The target was a DUF1795 domain-containing protein from Armatimonadota.

Target sequence: MDVLLSLLCAVSFAGPRSGPASFETTPKLLTQAQTSGTLAWKRKSLEELQMSVELPVAPEKIRLELNSATMRQISQVQSYKAVVDEVLFRFTFVTYAAGAEVDLQRASDGAISNLRGTSGVTELKYKTERTKVSALEALRIEATYQFRASPVSYIALIVGDGQRLWQASAMYRTASASQEQTAKRVMASVTISKE

Starting binder sequence: MEEEKEKEGEIDLSEQEGFAKAVYRKADDGNLEVYIYKDDDGKPKLYAAYKYPEKEGSTDEEIANDVINMFFMQYDSDRVL

Predicted starting complex, target first:
Amino acid sequence: MDVLLSLLCAVSFAGPRSGPASFETTPKLLTQAQTSGTLAWKRKSLEELQMSVELPVAPEKIRLELNSATMRQISQVQSYKAVVDEVLFRFTFVTYAAGAEVDLQRASDGAISNLRGTSGVTELKYKTERTKVSALEALRIEATYQFRASPVSYIALIVGDGQRLWQASAMYRTASASQEQTAKRVMASVTISKE
Amino acid sequence: MEEEKEKEGEIDLSEQEGFAKAVYRKADDGNLEVYIYKDDDGKPKLYAAYKYPEKEGSTDEEIANDVINMFFMQYDSDRVL
């Protein structure tokens, strides 16, 4: 069990950070992100994730890049992202293959290892706290690091129940009080609908 | 003169695995365009482009770096953490 959980967390970033398969060679110009102050906040149900969260924008479903060894260890993975006030949110649900059980500490260690191994990240400091989300056991990570000489803050909630893992995270600029407020609001609103 | 080098700049991105550079330029409407290139077998290949409003008190290079950092935060976060 512990080996499989450790492998899954580490292998999530084991491959190189090569981008996804080639897509459009003529990308469209993108406009800077929306602000939360002009939008209506609503609770969004992410049914595929068995999760709901308050957001002022619709989250976007994304496909994760996983290596083949990791893919053989899971039966389902679903992920969504949202950007609000230049805060990047990620919401992920994983069901492990039969015989595996979630180890929150190993999942947390993997997330931290992935941050530390990301090119351009230096001066990583973090703390973890055991907590509960919707009566399920969870770990909350708070981290700060430098990315390309810019201080970044990271909040993650990792929730486990048997073979199921939920992860929610926020990344934002450390110096921005408004981004911190938006990040903390969204992260505090996370609920798991299975309990 | 839209071709003046003072309105354009280039930022090396080779320390980010798989990337080559970003090019930024001021558009006629005052917005900054930022073009991000991957390294495709030794040749830059356009991967993403952004149009970002000018920001009081910031240089074009500072704005471009901010855009690049936001791009990489999103790019890296598309992987399982």
């Amino acid at each position: 069990m512990d080996v499989l959980l450790s492998l899954l967390c580490a292998v999530s970033f084991a491959g190189p950070r090569s981008g996804p398969a080639s897509f459009e060679t003529t990308p469209k110009l993108l406009t800077q992100a929306q602000t939360s102050g002009t939008l209506a906040w609503k609770r969004k149900s992410l049914e595929e994730l068995q999760m709901s969260v308050e957001l002022p924008v619709a989250p976007e479903k994304i496909r994760l890049e996983l290596n083949s060894a990791t893919m053989r260890q899971i039966s389902q993975v679903q992920s969504y992202k949202a950007v609000v006030d230049e805060v990047l949110f990620r919401f992920t649900f994983v069901t492990y293959a039969a015989g595996a059980e979630v180890d929150l500490q190993r999942a947390s260690d993997g997330a931290i290892s992935n941050l530390r191994g990301t090119s351009g990240v230096t001066e990583l400091k973090y703390k973890t706290e055991r907590t509960k989300v919707s009566a399920l056991e969870a770990l909350r990570i708070e981290a700060t690091y430098q990315f390309r000489a810019s201080p970044v803050s990271y909040i993650a909630l990792i929730v486990g129940d048997g073979q199921r893992l939920w992860q929610a995270s926020a990344m934002y600029r450390t110096a921005s009080a408004s981004q911190e407020q938006t990040a903390k609001r969204v992260m505090a609103s996370v609920t798991i609908s299975k309990e | 003169m839209e071709e003046e080098k003072e309105k354009e700049g280039e930022i090396d991105l080779s320390e980010q695995e798989g990337f080559a550079k970003a090019v930024y330029r001021k558009a006629d409407d005052g917005n900054l365009e930022v073009y991000i290139y991957k390294d495709d077998d030794g040749k830059p290949k356009l991967y993403a482009a952004y149009k970002y409003p000018e920001k009081e008190g910031s240089t074009d290079e500072e704005i471009a770096n901010d855009v690049i950092n936001m791009f990489f935060m999103q790019y890296d976060s598309d992987r399982v953490l």

All structures here were computed, and every change in binding reflects a prediction rather than a measurement.

## Step 1: Positions 74 and 77

The affinity of the p.Gln74Arg + p.Ser77Asn variant was estimated to be lower than that of the starting design. In the binder's helix, Gln74 had rested against the target's Leu88, and Ser77 had hydrogen bonded to the target's Arg90. The variant could not be placed reliably on the target, so there were no new contacts to explain the loss. The starting design stayed.

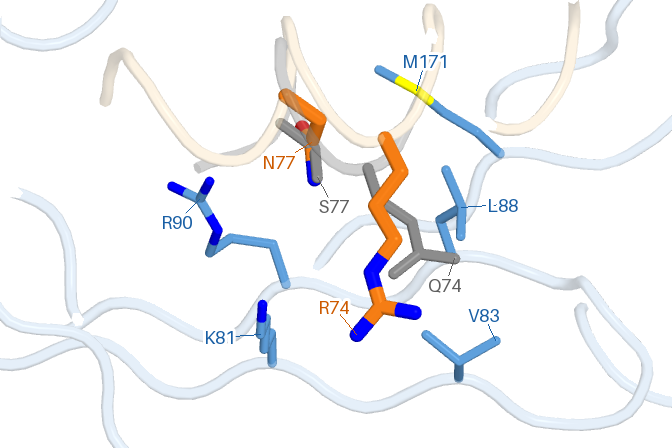
The p.Gln74Arg + p.Ser77Asn sites near target Lys81, Val83, Leu88, Arg90 and Met171, with old side chains in gray, new ones in orange and target residues in blue. In every panel, a dashed line is a polar contact in that particular model; the text counts only contacts that most of the models share.

## Step 2: Positions 72 and 80

With p.Phe72Leu + p.Val80Ser, predicted binding went up, giving a new best design so far. The smaller Leu72 kept the binder's helix in contact with target Phe147. In the binder's tail, Val80 had leaned on target Leu64 and Leu66, whereas Ser80 made a backbone hydrogen bond with target Arg90. The binder shifted, losing its Asp78 salt bridge to that arginine and its Tyr52 contact with target Gln32. Either substitution could have driven the gain.

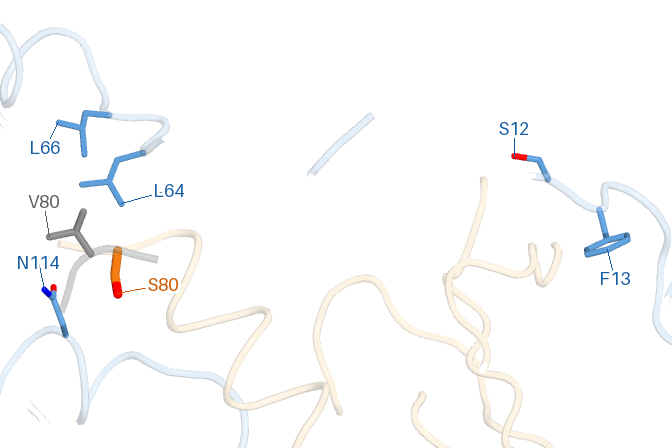
The p.Val80Ser site with target Ser12, Phe13, Leu64, Leu66 and Asn114.

## Step 3: Positions 23 and 35

The p.Val23Leu + p.Tyr35Phe pair was predicted to be a roughly neutral change and was not kept. Both positions lay in binder strands, and neither held a steady contact with the target before or after. A small shift in chemistry there apparently mattered little, although the binder moved and its Tyr52 settled against target Glu86.

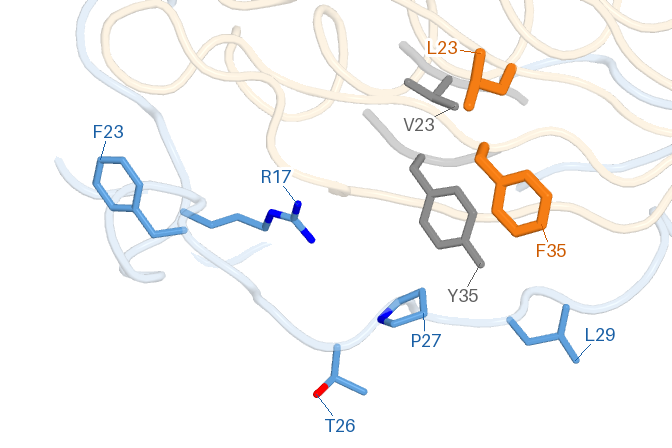
The p.Val23Leu + p.Tyr35Phe sites with target Arg17, Phe23, Thr26, Pro27 and Leu29.

## Step 4: Position 8

Benchmarked against the best design so far, p.Glu8Ala ranked about equally for predicted binding and was set aside. It removed a negative charge from the binder's first strand, where neither glutamate nor alanine consistently reached the target.

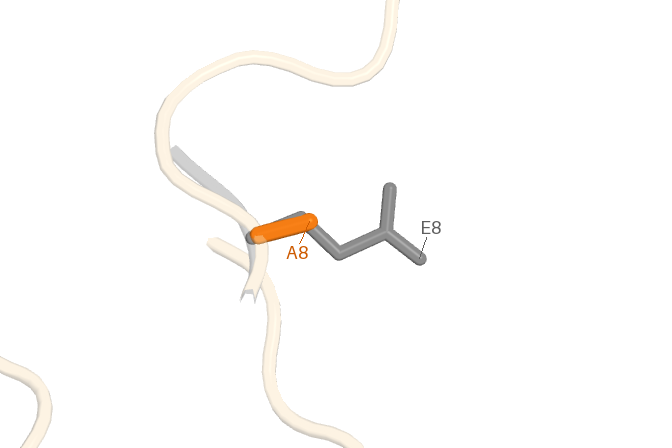
The p.Glu8Ala site, with the old binder laid onto the new pose and no target residue close enough to draw.

## Step 5: Positions 45 and 53

The estimated affinity of p.Lys45Leu + p.Pro53Ser was close to that of the best design so far, which stayed in place. Binder position 45, in the fourth strand, found no lasting partner as lysine or leucine. In the following loop, serine only grazed target Thr31, just as proline had.

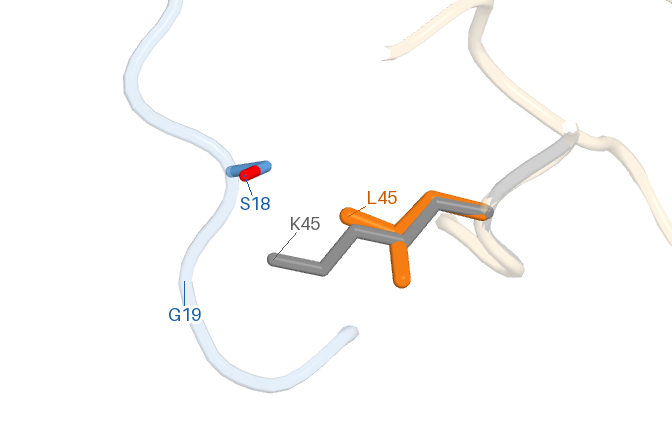
The p.Lys45Leu site near target Ser18 and Gly19, with the old binder laid onto the new pose.

## Step 6: Position 70

Making p.Met70Phe raised predicted binding, and the substitution was carried forward. Met70, in the binder's helix, had by now only brushed target Glu86 and Leu88. Phenylalanine sat firmly against both and also reached target Val83. Its broad, rigid ring probably covered this partly hydrophobic patch better than the flexible methionine had. As the pose adjusted, binder Leu81 also met target Val11.

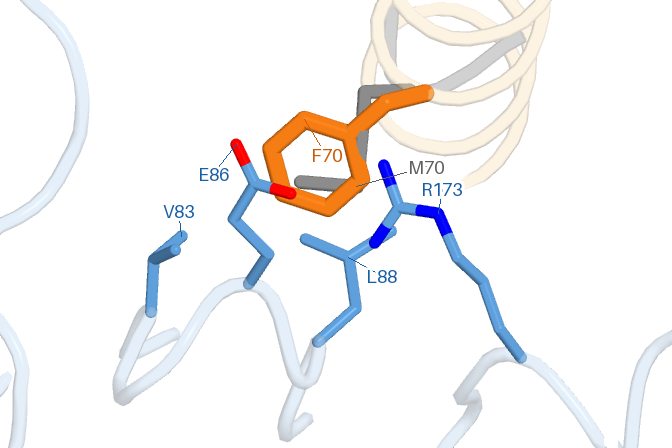
The p.Met70Phe site with target Val83, Glu86, Leu88 and Arg173.

## Step 7: Positions 16, 50 and 69

The combination p.Gln16Phe + p.Tyr50Leu + p.Asn69Asp came out as a better binder in the prediction and became the best design so far. In the binder's helix, Asn69 had touched target Phe147 and hydrogen bonded to Arg148 and Ser150. Aspartate, similar in shape but negatively charged, formed a salt bridge with Arg148 and hydrogen bonded to the Ser150 side chain and the backbone of Ala149 and Ser150. A loop offering both a positive charge and hydrogen bond donors is a natural partner for a carboxylate.

In a binder loop, Gln16 had rested on target Arg148, while Phe16 spread across Ser119, Gly120 and Phe147 as well. On the binder's fourth strand, Leu50 exchanged the tyrosine's contact with target Leu30 for Thr26 and Leu29. Elsewhere, binder Asn65 gained a backbone hydrogen bond with target Arg148, binder Phe70 reached target Arg173, and binder Tyr52 lost a hydrogen bond to target Glu86. The credit could not be divided among the three substitutions.

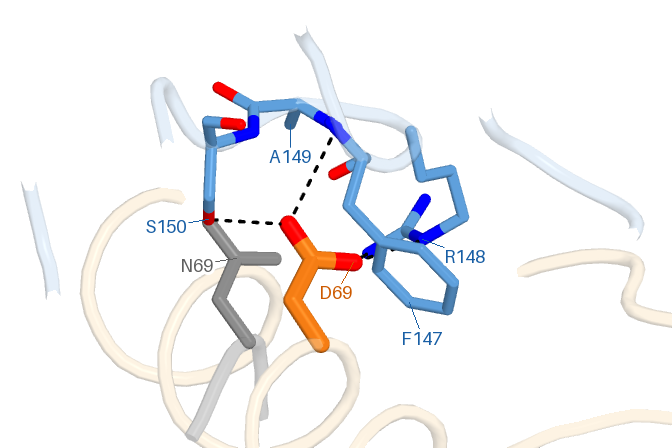
The p.Asn69Asp site with target Phe147, Arg148, Ala149 and Ser150.

## Step 8: Positions 72 and 73

Set against the best design so far, p.Leu72Gln + p.Met73Gln ranked far lower for predicted binding and was dropped. Binder Leu72 had lain against target Phe147, and binder Met73 had nestled among target Leu88, Phe147, Val152 and Met171. No dependable bound arrangement emerged for the variant. Polar amides were probably a poor match for such a greasy surface, since burying them costs hydrogen bonds to water.

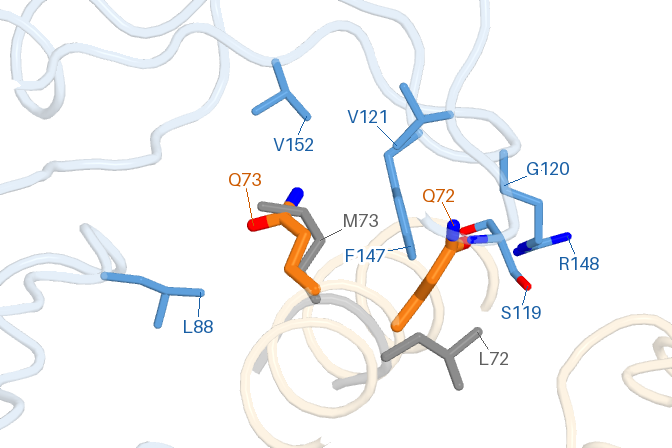
The p.Leu72Gln + p.Met73Gln variant laid onto the earlier design's pose, with target residues including Leu88, Phe147, Arg148 and Val152.

## Step 9: Positions 16 and 70

The affinity of p.Phe16Tyr + p.Phe70Tyr was estimated to be far below that of the best design so far, so both phenylalanines stayed. Each binder ring gained only a hydroxyl. Tyr16 kept target Ser119, Gly120 and Arg148 but lost Phe147, while Tyr70 kept target Glu86 and Leu88 but lost Arg173. Binder Asn65 and Asp69 also lost backbone hydrogen bonds with target Arg148 and Ser150, respectively. One or both hydroxyls may have been hard to accommodate, nudging the helix off that loop.

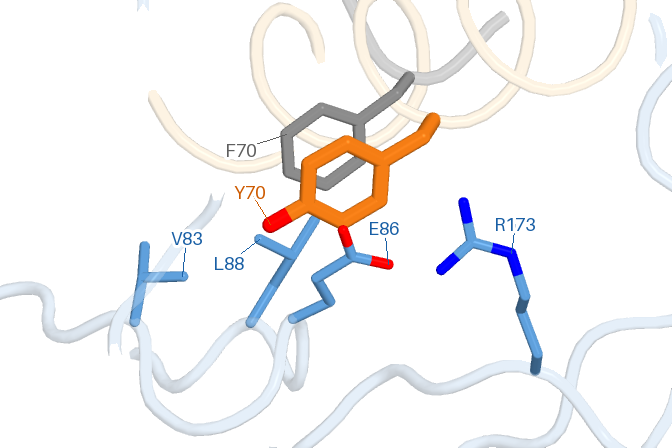
The p.Phe70Tyr site with target Val83, Glu86, Leu88 and Arg173.

## Step 10: Positions 47 and 74

With p.Tyr47Pro + p.Gln74Glu, predicted binding went down, and the pair was discarded. Binder Glu74 kept the glutamine's contact with target Leu88 and added a salt bridge to target Lys81. Binder Tyr47 had skimmed target Ser22, Phe23 and Glu24, and proline skimmed only Glu24. The shifted binder gained contacts with target Phe23 and Leu30, but its Phe70 left target Arg173. Proline lacks a backbone NH and may have disturbed the binder's fourth strand, though the glutamate could also have been responsible.

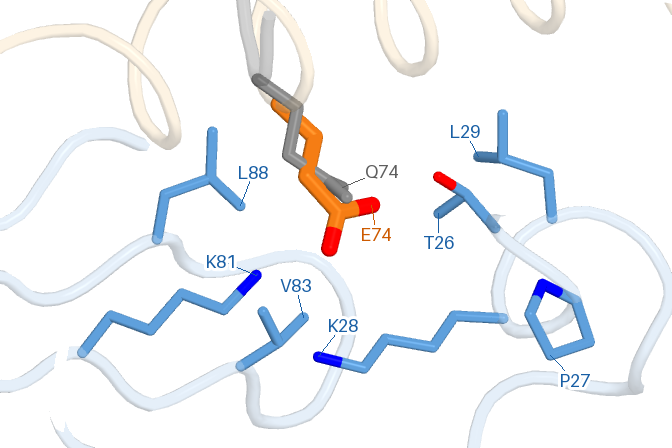
The p.Gln74Glu site with target residues including Lys28, Lys81, Val83 and Leu88.

## Step 11: Position 72

On its own, p.Leu72His was predicted to make a much worse binder, and leucine was retained. Histidine still touched target Phe147, but the pose changed around it. Binder Phe16 lost target Gly120, and binder Asn65 and Asp69 lost backbone hydrogen bonds with target Arg148 and Ala149. New contacts with target Val83 and Thr118 evidently did not compensate. Since phenylalanine and leucine had both served here, histidine's polarity was a likelier problem than its ring.

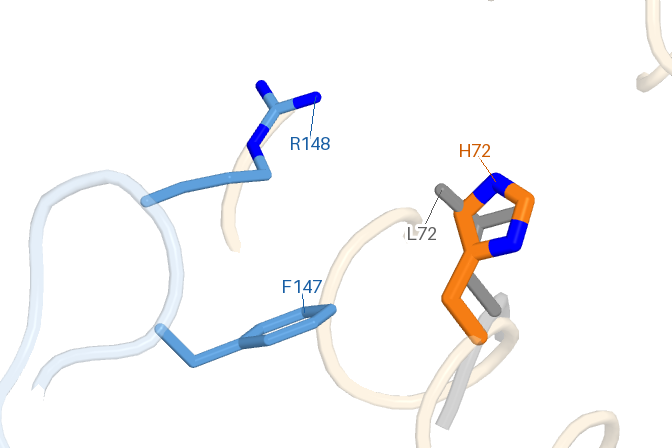
The p.Leu72His site with target Phe147 and Arg148.

## Step 12: Positions 74 and 77

Compared with the best design so far, p.Gln74Arg + p.Ser77Asn ranked higher for predicted binding and was adopted. Where binder Gln74 had touched only target Leu88, the longer arginine also lay along Phe23 and Val83. Binder Asn77 preserved the serine's backbone hydrogen bond with target Arg90, added a hydrogen bond to the backbone of Phe89, and fitted against Leu88, Arg90 and Met171.

This same pair had lowered predicted binding in step 1. The substitutions accumulated since then may have seated the helix so that these larger side chains could find partners. A substitution's value depended on the design around it.

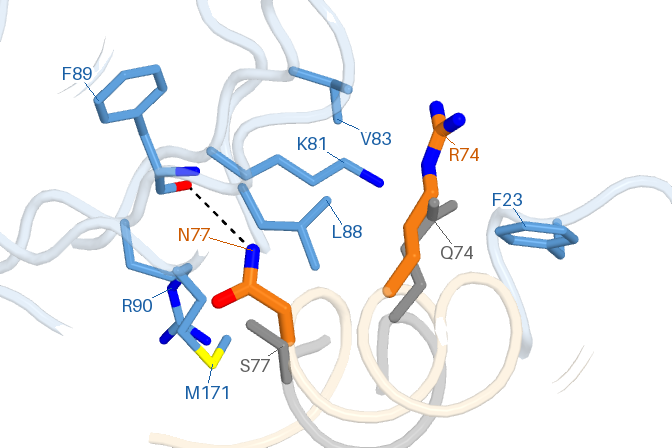
The p.Gln74Arg + p.Ser77Asn sites with target residues including Phe23, Val83, Leu88, Phe89, Arg90 and Met171.

## Step 13: Positions 47 and 81

The estimated affinity of p.Tyr47Arg + p.Leu81Val fell below that of the best design so far, and neither substitution was kept. Binder Tyr47 had rested on target Phe23 and Thr25, while arginine kept Phe23 and made a backbone hydrogen bond with Thr25. At the binder's tip, valine retained the leucine's contacts with target Val11 and Leu64 and added Leu66. Binder Asn77 lost its packing against target Arg90, but otherwise the contacts offered little explanation.

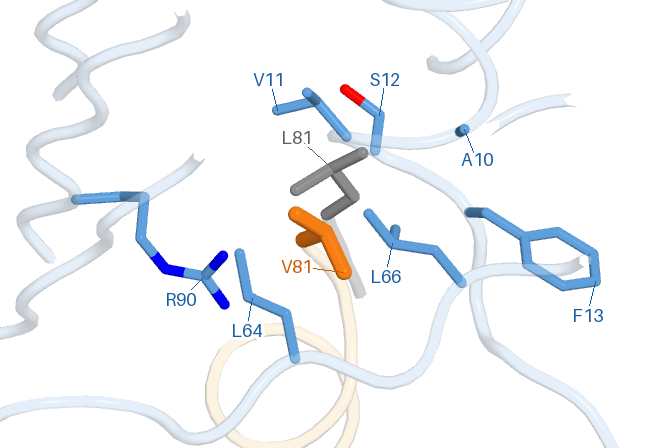
The p.Leu81Val site with target residues including Val11, Phe13, Leu64, Leu66 and Arg90.

## Step 14: Position 8

Making p.Glu8Leu left predicted binding about where it was, so glutamate stayed. Like alanine before it, leucine at this binder position made no stable contact with the target, and its hydrophobic surface apparently had nothing there to bury.

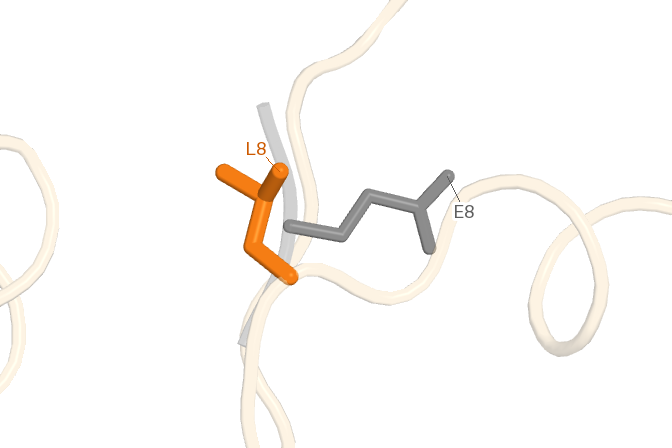
The p.Glu8Leu site, with no target residue near enough to draw.

## Step 15: Positions 16, 35 and 74

The combination p.Phe16Trp + p.Tyr35Asp + p.Arg74Lys was predicted to be a worse binder and was not carried forward. Binder Trp16 touched the same target residues as phenylalanine despite its extra bulk. Binder Tyr35 had come to rest on target Leu29, a contact that the short, charged aspartate lost. Binder Lys74 kept target Val83 and Leu88 but gave up Phe23, and its positive charge sat near that of target Lys81, probably unfavorably. Binder Asn65 also left target Ala149, and binder Asn77 lost its hydrogen bond to target Phe89. Any of the three substitutions could have contributed.

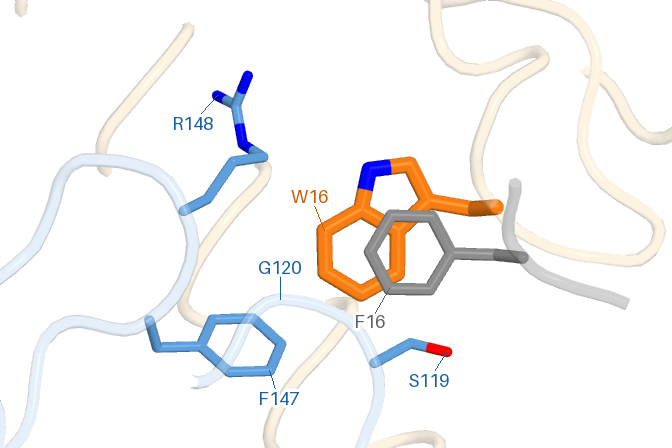
The p.Phe16Trp site with target Ser119, Gly120, Phe147 and Arg148.

## Step 16: Positions 47 and 65

Benchmarked against the best design so far, p.Tyr47Asp + p.Asn65Ile ranked far lower for predicted binding and was rejected. Binder Asp47 lost the tyrosine's hold on target Phe23 and Thr25 and only glanced off nearby residues. In the binder's helix, Asn65 had hydrogen bonded to target Arg148 and leaned on Ala149. Isoleucine, whose side chain cannot hydrogen bond, merely brushed Ala149 and Ser150.

Binder Phe16 also lost target Gly120, and binder Asn77 lost its bond to target Phe89. Gains elsewhere, including a salt bridge from binder Glu15 to target Arg148, apparently could not offset the poorer chemical match at one or both sites.

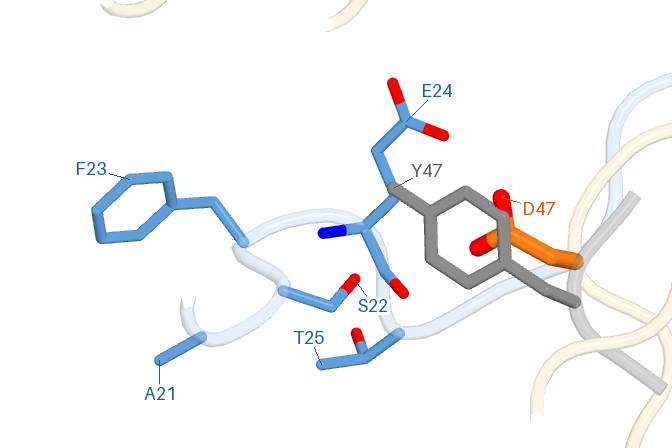
The p.Tyr47Asp site with target Ala21, Ser22, Phe23, Glu24 and Thr25.

## What the predictions favor

The best design overall came from step 12 and carried p.Gln16Phe + p.Tyr50Leu + p.Asn69Asp + p.Met70Phe + p.Phe72Leu + p.Gln74Arg + p.Ser77Asn + p.Val80Ser. Its interface was modelled with confidence, and its predicted binding was far better than that of the starting design.

Final binder sequence: MEEEKEKEGEIDLSEFEGFAKAVYRKADDGNLEVYIYKDDDGKPKLYAALKYPEKEGSTDEEIANDVIDFFLMRYDNDRSL

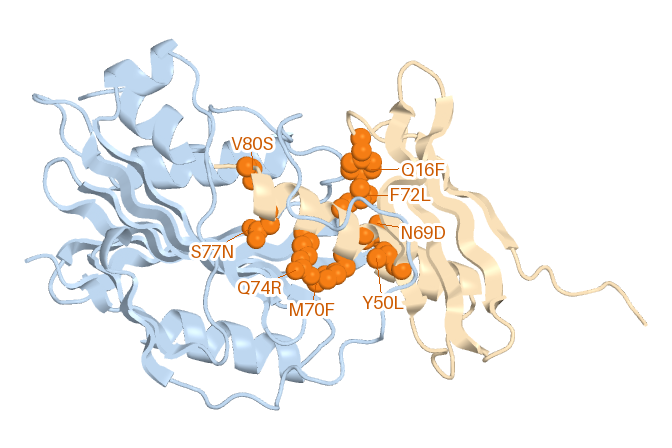
The whole final complex, with the target in pale blue, the binder in pale orange and side chains that differ from the start as orange spheres.

The predictions favored a binder helix with a hydrophobic center: Phe70 against target Leu88, Leu72 against target Phe147, and Met73 against target Phe147 and Val152. Only positions 70 and 72 among these were tested alone. Beside them, binder Phe16 covered target Ser119, Gly120, Phe147 and Arg148.

Polar side chains flanked that center. At one end, binder Asn65 and Asp69 gripped the target's Arg148 to Ser150 loop, and binder Asp66 paired with target Arg173. At the other, once the earlier substitutions were in place, the predictions favored a long Arg74 across target Phe23, Val83 and Leu88, together with Asn77 bonding to target Phe89 and Arg90. The binder's strands added Tyr47 against target Phe23 and Thr25, and Tyr35 and Leu50 against target Leu29 and Leu30.

The clearest thing to avoid was a polar side chain at binder position 72. Predicted binding also fell in combinations that made position 73 polar, put tyrosines at 16 and 70, or replaced Tyr47, Asn65 or Arg74, though none of those effects was isolated. Substitutions at binder positions that stayed clear of the target, such as 8, made little predicted difference.